A binder at this site had to cover hydrophobic side chains on a strand and its neighbouring helices while accommodating the glutamates and lysines among them, whose charges are costly to shield from water. The target was a type II toxin-antitoxin system RelE/ParE family toxin from an Omnitrophica bacterium, or possibly one domain of it.

Target sequence: MRNIVILPSFERSLKKLTPQEKKQTAESLETFNGMLAFGHFPTGLGFKKINHDKYELRVTIRLRVVMKIEGDACYLVLVGNHDEVRRYLRNYR

The starting design was an 85-residue minibinder with two helices: NRARRRRRIFRMLLRILFILSKMLYRAIRRVIERIEREGPDERDIRLLEILIRLERMVADIIYRLFYEFLDEEDEEEEEEEEEEQ

Predicted starting complex, target first:
Amino acid sequence: MRNIVILPSFERSLKKLTPQEKKQTAESLETFNGMLAFGHFPTGLGFKKINHDKYELRVTIRLRVVMKIEGDACYLVLVGNHDEVRRYLRNYR
Amino acid sequence: NRARRRRRIFRMLLRILFILSKMLYRAIRRVIERIEREGPDERDIRLLEILIRLERMVADIIYRLFYEFLDEEDEEEEEEEEEEQ
Repeated sequence: MRNIVILPSFERSLKKLTPQEKKQTAESLETFNGMLAFGHFPTGLGFKKINHDKYELRVTIRLRVVMKIEGDACYLVLVGNHDEVRRYLRNYR
Repeated sequence: NRARRRRRIFRMLLRILFILSKMLYRAIRRVIERIEREGPDERDIRLLEILIRLERMVADIIYRLFYEFLDEEDEEEEEEEEEEQ
């Protein structure tokens, strides 16, 4: 069963968000965490695979969490808008 | 270094809280399944109420860490990180 792990990069990107965005991110992660408890990821509803080991969880229409899923862990890499996510993926393919 | 240790402790605490929340979700589901299978029992209903309250408390702590606690620590940590570059 996979567990959420917070990386320093995620913490840094989270600090830059507004209080409302931080709350929305926490709510989305709690919902995602509840799905991990039951062993299923809903495909297509705000959670999608980006490449071989990276996934995106949509928090709002403009805000996303990038995670690396490896073994028993879902490593939270960053939270940001579409451009910030795209910039990250370009640098860390 | 003290700011780095605080951030590491913060991240470890969040990891533990997400695990605990996940375990509470599983316990809630198991009690609900027992009620559905065997019918409602006053002890199971009371247990379910306690588990839901505990999960909400854990979720509230996670929310607080995401925006209240981080805001208090950010200025110190940013200052120290800049100096360590």

All structures and changes in binding described here were computed, and none was measured.

The first step changed binder isoleucine 61 to arginine, at a position in the second helix with no stable contact to the target. By the model, the variant was about as likely to bind as the start, and it was not kept. Arg61 found no partner either, which probably explained why the added charge mattered little.

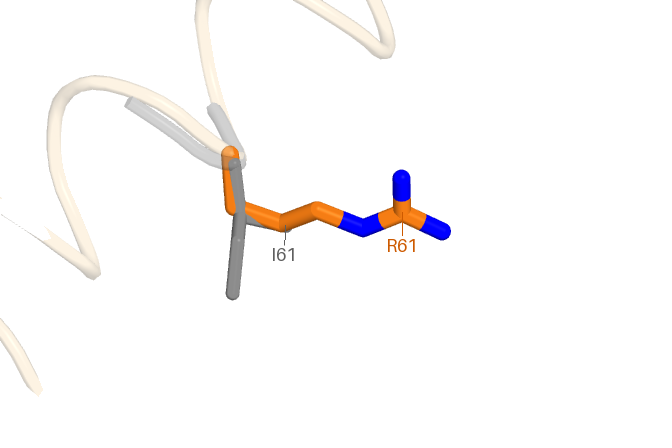
Isoleucine 61 to arginine, with the old side chain gray and the new one orange; target residues, blue in close-ups, were too distant to be drawn. Only one of the repeated predictions is pictured each time, with dashes for its possible hydrogen bonds; the text follows the consensus of the predictions, so the two can differ.

The second step changed arginine 11 to lysine, lysine 22 to proline, phenylalanine 66 to valine and tyrosine 67 to glycine. Binder Arg11 had lain against target Ile6, Leu7 and Pro8 and formed a salt bridge with Glu11. Binder Lys22 had touched target Met1, Leu36 and Ala37, with hydrogen bonds to Asn3 and the Arg2 backbone. Phe66 had covered target Phe10, Leu14, Thr25, Ala26 and Leu29, and Tyr67 had met target Lys22 and Lys23.

The model rated this variant far less likely to bind and could not place it reliably. Proline may have disrupted the first helix while the smaller side chains gave up packing, but their effects could not be separated.

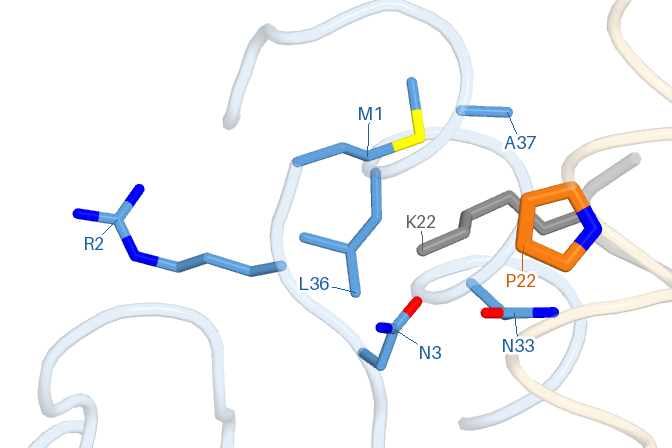
Lysine 22 to proline, overlaid on the earlier pose beside target Met1, Asn3, Leu36 and Ala37.

Next came arginine 11 to alanine, serine 21 to tyrosine, tyrosine 25 to lysine and aspartate 74 to glutamate. Arg11 had paired with target Glu11, while Ser21 and Tyr25 had both hydrogen-bonded to target Glu30. Tyr25 had also rested on target Gly34, and Asp74 had grazed target Lys15. Predicted binding became far less likely, with no trustworthy arrangement of the complex. Alanine could not have kept the salt bridge, one plausible cause among several.

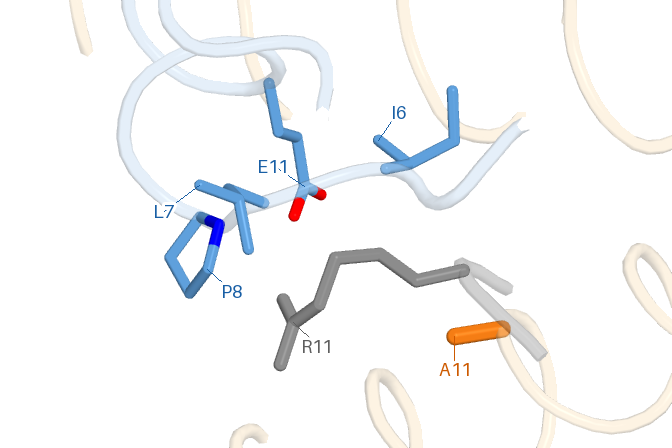
Arginine 11 to alanine, overlaid on the earlier pose beside target Ile6, Leu7, Pro8 and Glu11.

The fourth step combined isoleucine 19 to glutamine, arginine 26 to serine, glutamate 55 to alanine and tyrosine 63 to arginine. Ile19 had touched target Asn3, Arg26 target Met1 and Ala37, and Tyr63 target Ala26 and Glu27. Glu55 had sat near the like charge of target Glu30. This design was less likely to bind, by the model. Gln19, Ser26 and Arg63 only brushed the target, Ala55 made no lasting contact, and binder Ser21 lost its hydrogen bond. The lost contacts apparently outweighed any relief from charge repulsion.

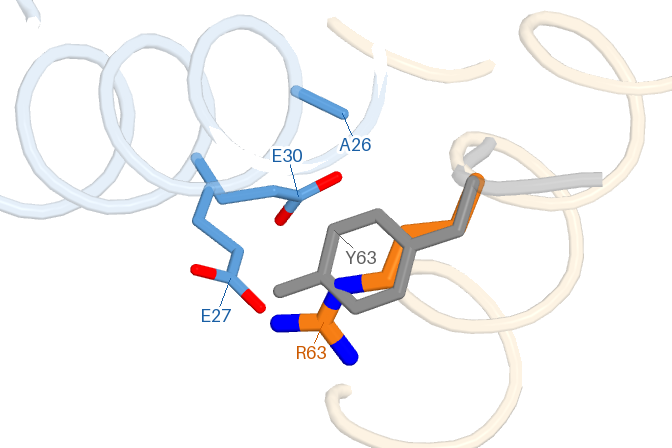
Tyrosine 63 to arginine, with target Ala26, Glu27 and Glu30.

In the fifth step, leucine 70 to glutamate replaced a side chain that had leaned on target Glu11 and Leu14. The predicted chance of binding hardly moved, so the start remained the best design so far. Glu70 formed a salt bridge with target Lys22, and binder Phe69 reached target Glu11, perhaps making up for the leucine.

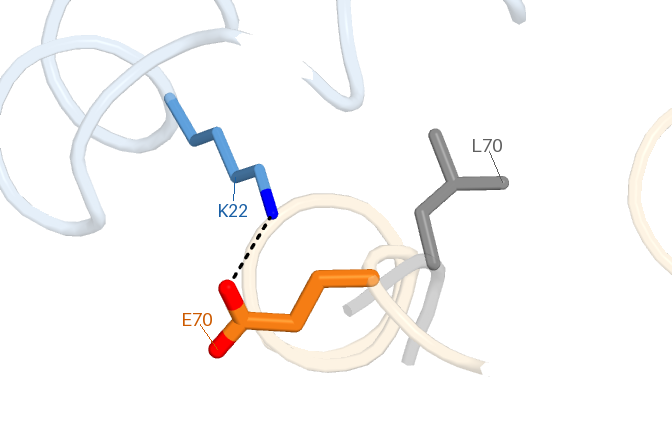
Leucine 70 to glutamate beside target Lys22, with the old binder overlaid on the new pose.

The sixth step, glutamate 77 to glutamine, altered a residue in the binder's acidic tail that had no regular partner on the target. The model found binding about equally likely, and the substitution was set aside. Gln77 also stayed clear of the target, suggesting that this one charge contributed little.

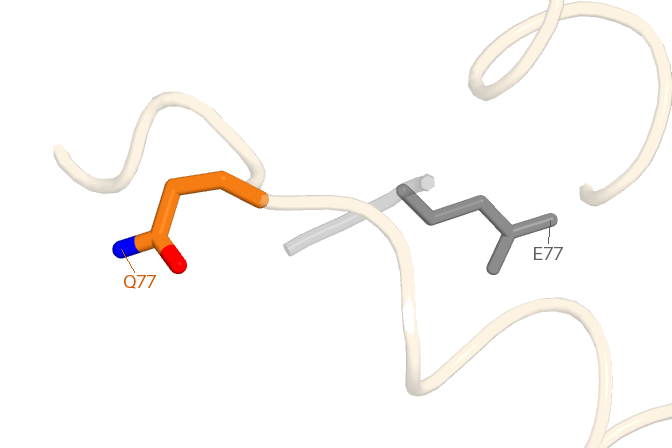
Glutamate 77 to glutamine, with the old binder overlaid on the new pose and no target residue near enough to draw.

The seventh step changed leucine 14 to alanine, arginine 15 to lysine, arginine 29 to lysine and isoleucine 62 to phenylalanine. The first three had contacted target Ile6, Val5 and Phe38, respectively, and Ile62 had just reached target Glu30. Binding was far less likely in the model, which gave no dependable pose. Lost packing on the strand or crowding by Phe62 could have contributed, but there were no contacts to check.

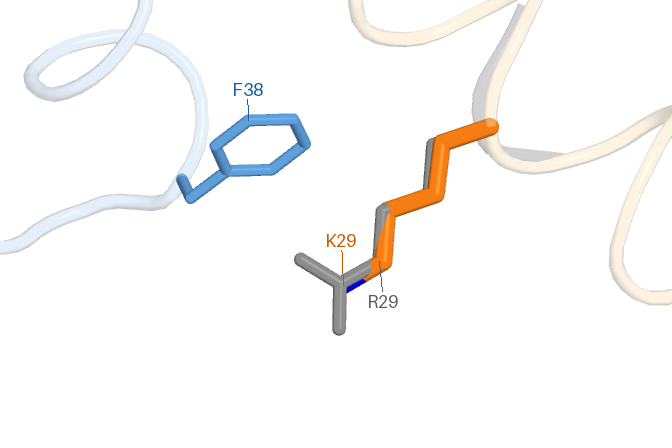
Arginine 29 to lysine, with target Phe38.

The eighth step made one substitution, tyrosine 25 to phenylalanine, where the old side chain had rested on target Gly34 and hydrogen-bonded to Glu30. The model judged this variant more likely to bind, and it became the best design so far. Phe25 kept the Gly34 contact without the hydrogen bond, while binder Tyr63 shifted from target Glu27 to Lys23. The ring seemed to be the useful part, and the hydroxyl's bond may not have repaid the cost of leaving water.

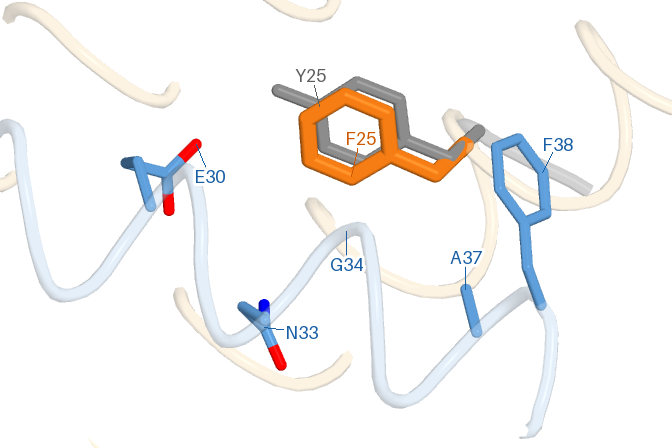
Tyrosine 25 to phenylalanine, with target Glu30, Asn33, Gly34, Ala37 and Phe38.

With Phe25 carried forward, the ninth step changed glutamate 79 to aspartate, another tail position without a stable contact. The variant was about as likely to bind, by the model, and was not retained. Asp79 skimmed target Arg12 and binder Asp74 gained a backbone hydrogen bond with target Lys15, contacts that were probably too peripheral to matter.

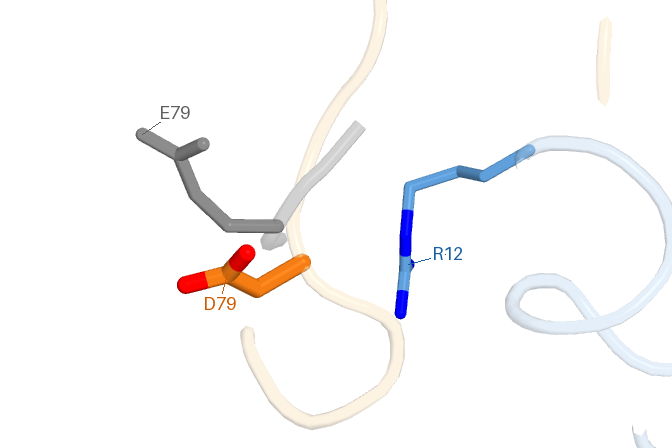
Glutamate 79 to aspartate, with target Arg12.

The tenth step brought together arginine 15 to valine, phenylalanine 66 to glutamate, glutamate 81 to histidine and glutamate 82 to aspartate. Arg15 had touched target Val5, and Phe66 had sat against target Leu14, Thr25, Ala26 and Leu29. Neither glutamate had held a contact. The computed likelihood of binding fell sharply, and the binder's placement became uncertain. A carboxylate in the largely hydrophobic site of Phe66 was the leading suspect, though it was not tested alone.

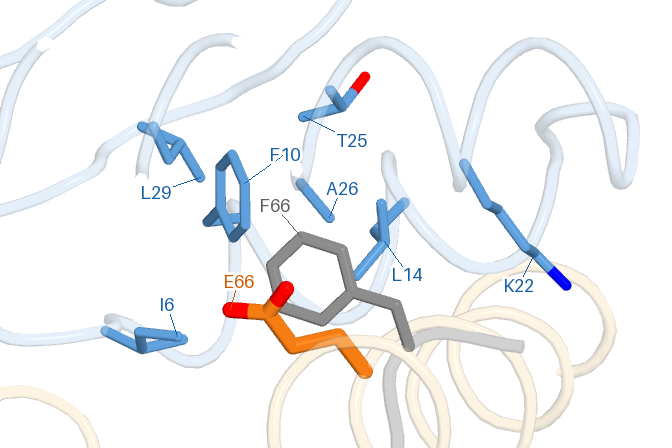
Phenylalanine 66 to glutamate, overlaid on the earlier pose among target Phe10, Leu14, Thr25, Ala26 and Leu29.

The eleventh step changed lysine 22 to valine, alanine 59 to serine, aspartate 74 to glutamate and glutamate 78 to isoleucine. Binder Lys22 had spanned target Met1, Asn33, Leu36 and Ala37, hydrogen-bonding to Asn3 and the Arg2 backbone. Ala59 had touched target Glu30, and the other two had no steady partners. By the model, the result was less likely to bind. Val22 kept only Met1 and Asn33, while Ser59 added a hydrogen bond to Glu30. Valine may have been too short for its site, although the other substitutions could have shared the blame.

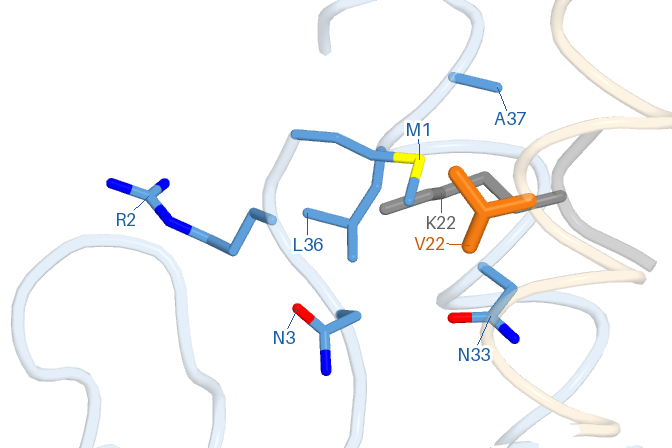
Lysine 22 to valine, with target Met1, Asn3, Asn33, Leu36 and Ala37.

The twelfth step changed lysine 22 to tyrosine alone, replacing the same side chain with its packing and hydrogen bonds. Binding became more likely in the model, and Tyr22 joined Phe25 in the best design so far. The tyrosine lost the hydrogen bonds but still covered target Met1, Asn33, Leu36 and Ala37, and binder Ile32 gained a contact with target Phe38. Read alongside valine and proline, this suggested that filling the patch mattered more than lysine's charge or polar bonds.

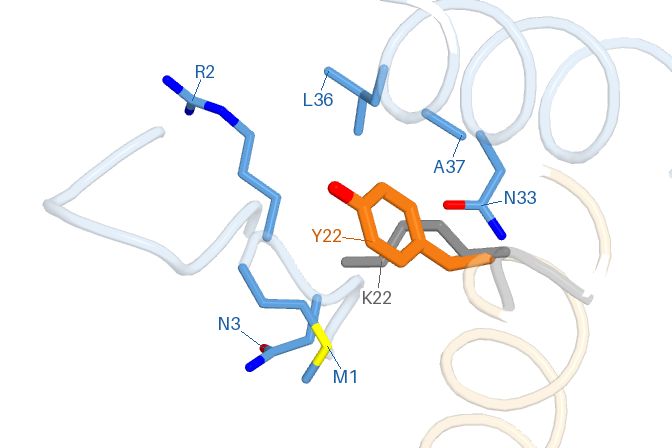
Lysine 22 to tyrosine, with target Met1, Asn3, Asn33, Leu36 and Ala37.

The thirteenth step combined phenylalanine 10 to asparagine, serine 21 to asparagine, phenylalanine 66 to methionine and leucine 70 to glutamine. Binder Phe10 had touched target Glu11, and Ser21 had bonded to target Glu30. Phe66 had covered target Leu14, Thr25, Ala26 and Leu29, and Leu70 had met target Glu11, Leu14 and Lys15.

The model considered this design less likely to bind. Asn10 lost touch with the target, Asn21 bonded to target Asn33 instead, and Gln70 only grazed Lys15. Met66 reached target Phe10 but gave up Leu29. Thinner hydrophobic coverage was a plausible shared cause.

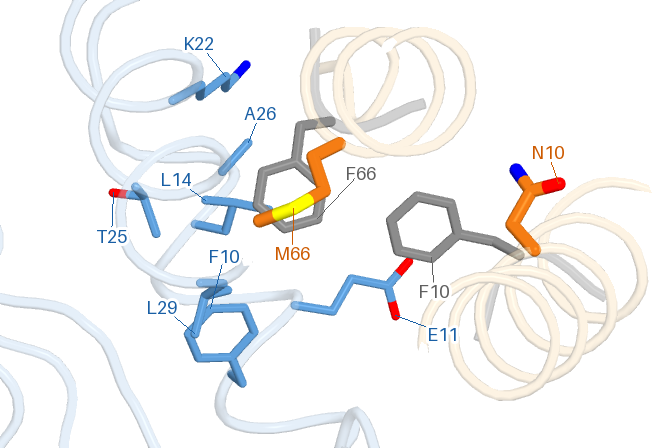
Phenylalanine 66 to methionine and phenylalanine 10 to asparagine, with target Phe10, Glu11, Leu14, Ala26 and Leu29.

The fourteenth step took arginine 11 to lysine by itself. The arginine had lain across target Ile6 and Pro8 while pairing with Glu11. The variant came out less likely to bind in the prediction. Lys11 preserved the salt bridge but lost the packing, even as binder Arg15 gained a hydrogen bond to target Asn3. Positive charge alone appeared insufficient, probably because arginine's longer side chain and flat guanidinium group also covered the target's surface.

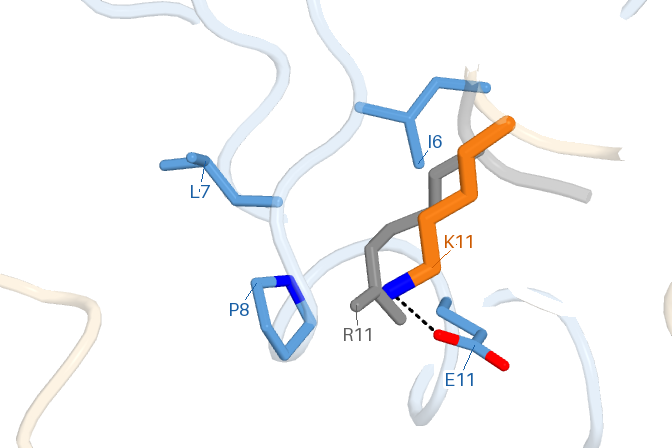
Arginine 11 to lysine, with target Ile6, Leu7, Pro8 and Glu11.

The fifteenth step changed phenylalanine 10 to tryptophan, serine 21 to leucine, tyrosine 67 to isoleucine and glutamate 80 to aspartate. Binder Phe10 had touched target Glu11, Ser21 had bonded to target Glu30, Tyr67 had by then rested on target Pro19, and Glu80 had no stable contact. This combination was more likely to bind, by the model, and all four substitutions entered the best design so far.

Trp10 spread over target Ile6, Glu11 and Leu14, Leu21 and Phe25 lay against target Glu30, and Ile67 met target Lys23. Asp80 stayed free, and binder Arg29 gained a hydrogen bond to the backbone of target Phe38. Broader nonpolar packing was the likely reason, though no single substitution could be credited.

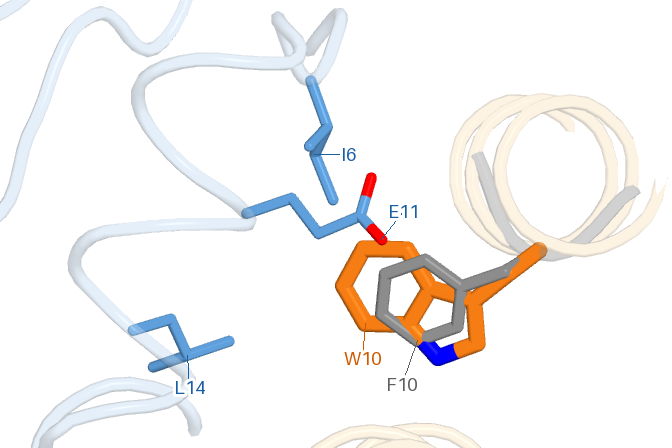
Phenylalanine 10 to tryptophan, with target Ile6, Glu11 and Leu14.

The sixteenth step changed isoleucine 28 to glutamine, at a position that had lightly touched target Phe38. The modelled chance of binding dropped, and isoleucine was retained. Gln28 made fuller contact with Phe38, but binder Phe25 and Ala59 lost their packing on target Glu30, and Glu55 no longer lay near it. A polar residue at this edge may have disturbed the fit nearer the centre.

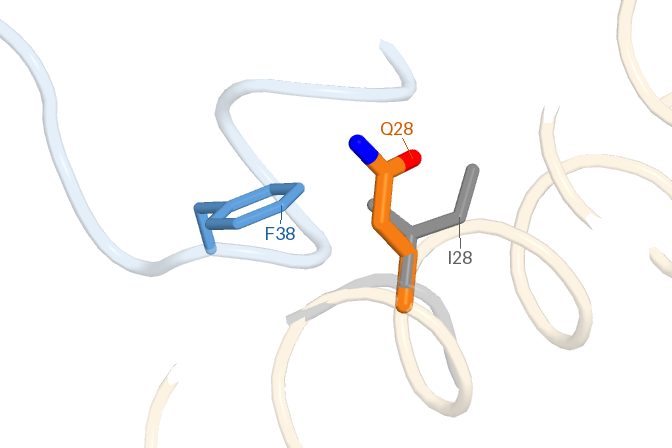
Isoleucine 28 to glutamine, with target Phe38.

The best design overall came from the fifteenth step and was far more likely to bind than the start, by the model. It carried Trp10, Leu21, Tyr22, Phe25, Ile67 and Asp80, and its interface was predicted with confidence.

Final sequence: NRARRRRRIWRMLLRILFILLYMLFRAIRRVIERIEREGPDERDIRLLEILIRLERMVADIIYRLFIEFLDEEDEEEEEDEEEEQ

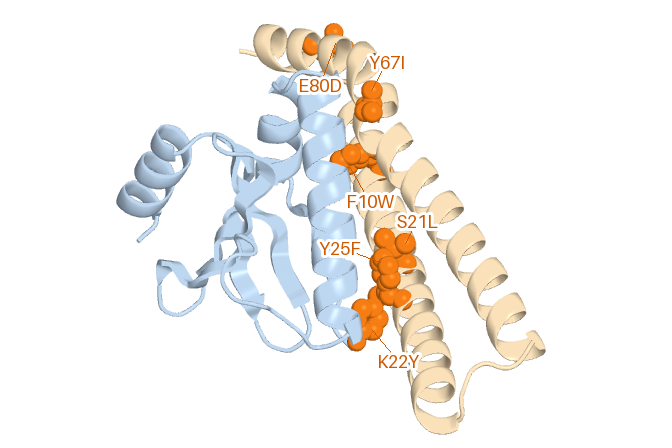
The whole final complex, with the target pale blue, the binder pale orange and the side chains that differ from the start as orange spheres.

For this target, the predictions favored large, well-packed side chains along the binder's first helix. Single substitutions gave the clearest evidence: arginine at 11 to cover target Ile6 and Pro8 while pairing with Glu11, tyrosine at 22 over target Met1, Leu36 and Ala37, and phenylalanine at 25 against target Gly34. Grouped substitutions gave weaker support to tryptophan at 10, leucine at 21 and, on the second helix, isoleucine at 67 and phenylalanine at 66 in the hydrophobic site around target Leu14 and Leu29.

The predictions disfavored lysine at binder position 11 and glutamine at 28, as well as combinations that shortened interface side chains, put proline in the first helix or placed a charge at 66. Hydrogen bonds from positions 21, 22 and 25 were dispensable when the replacement packed well, and single substitutions at 61, 70, 77 and 79 made little predicted difference.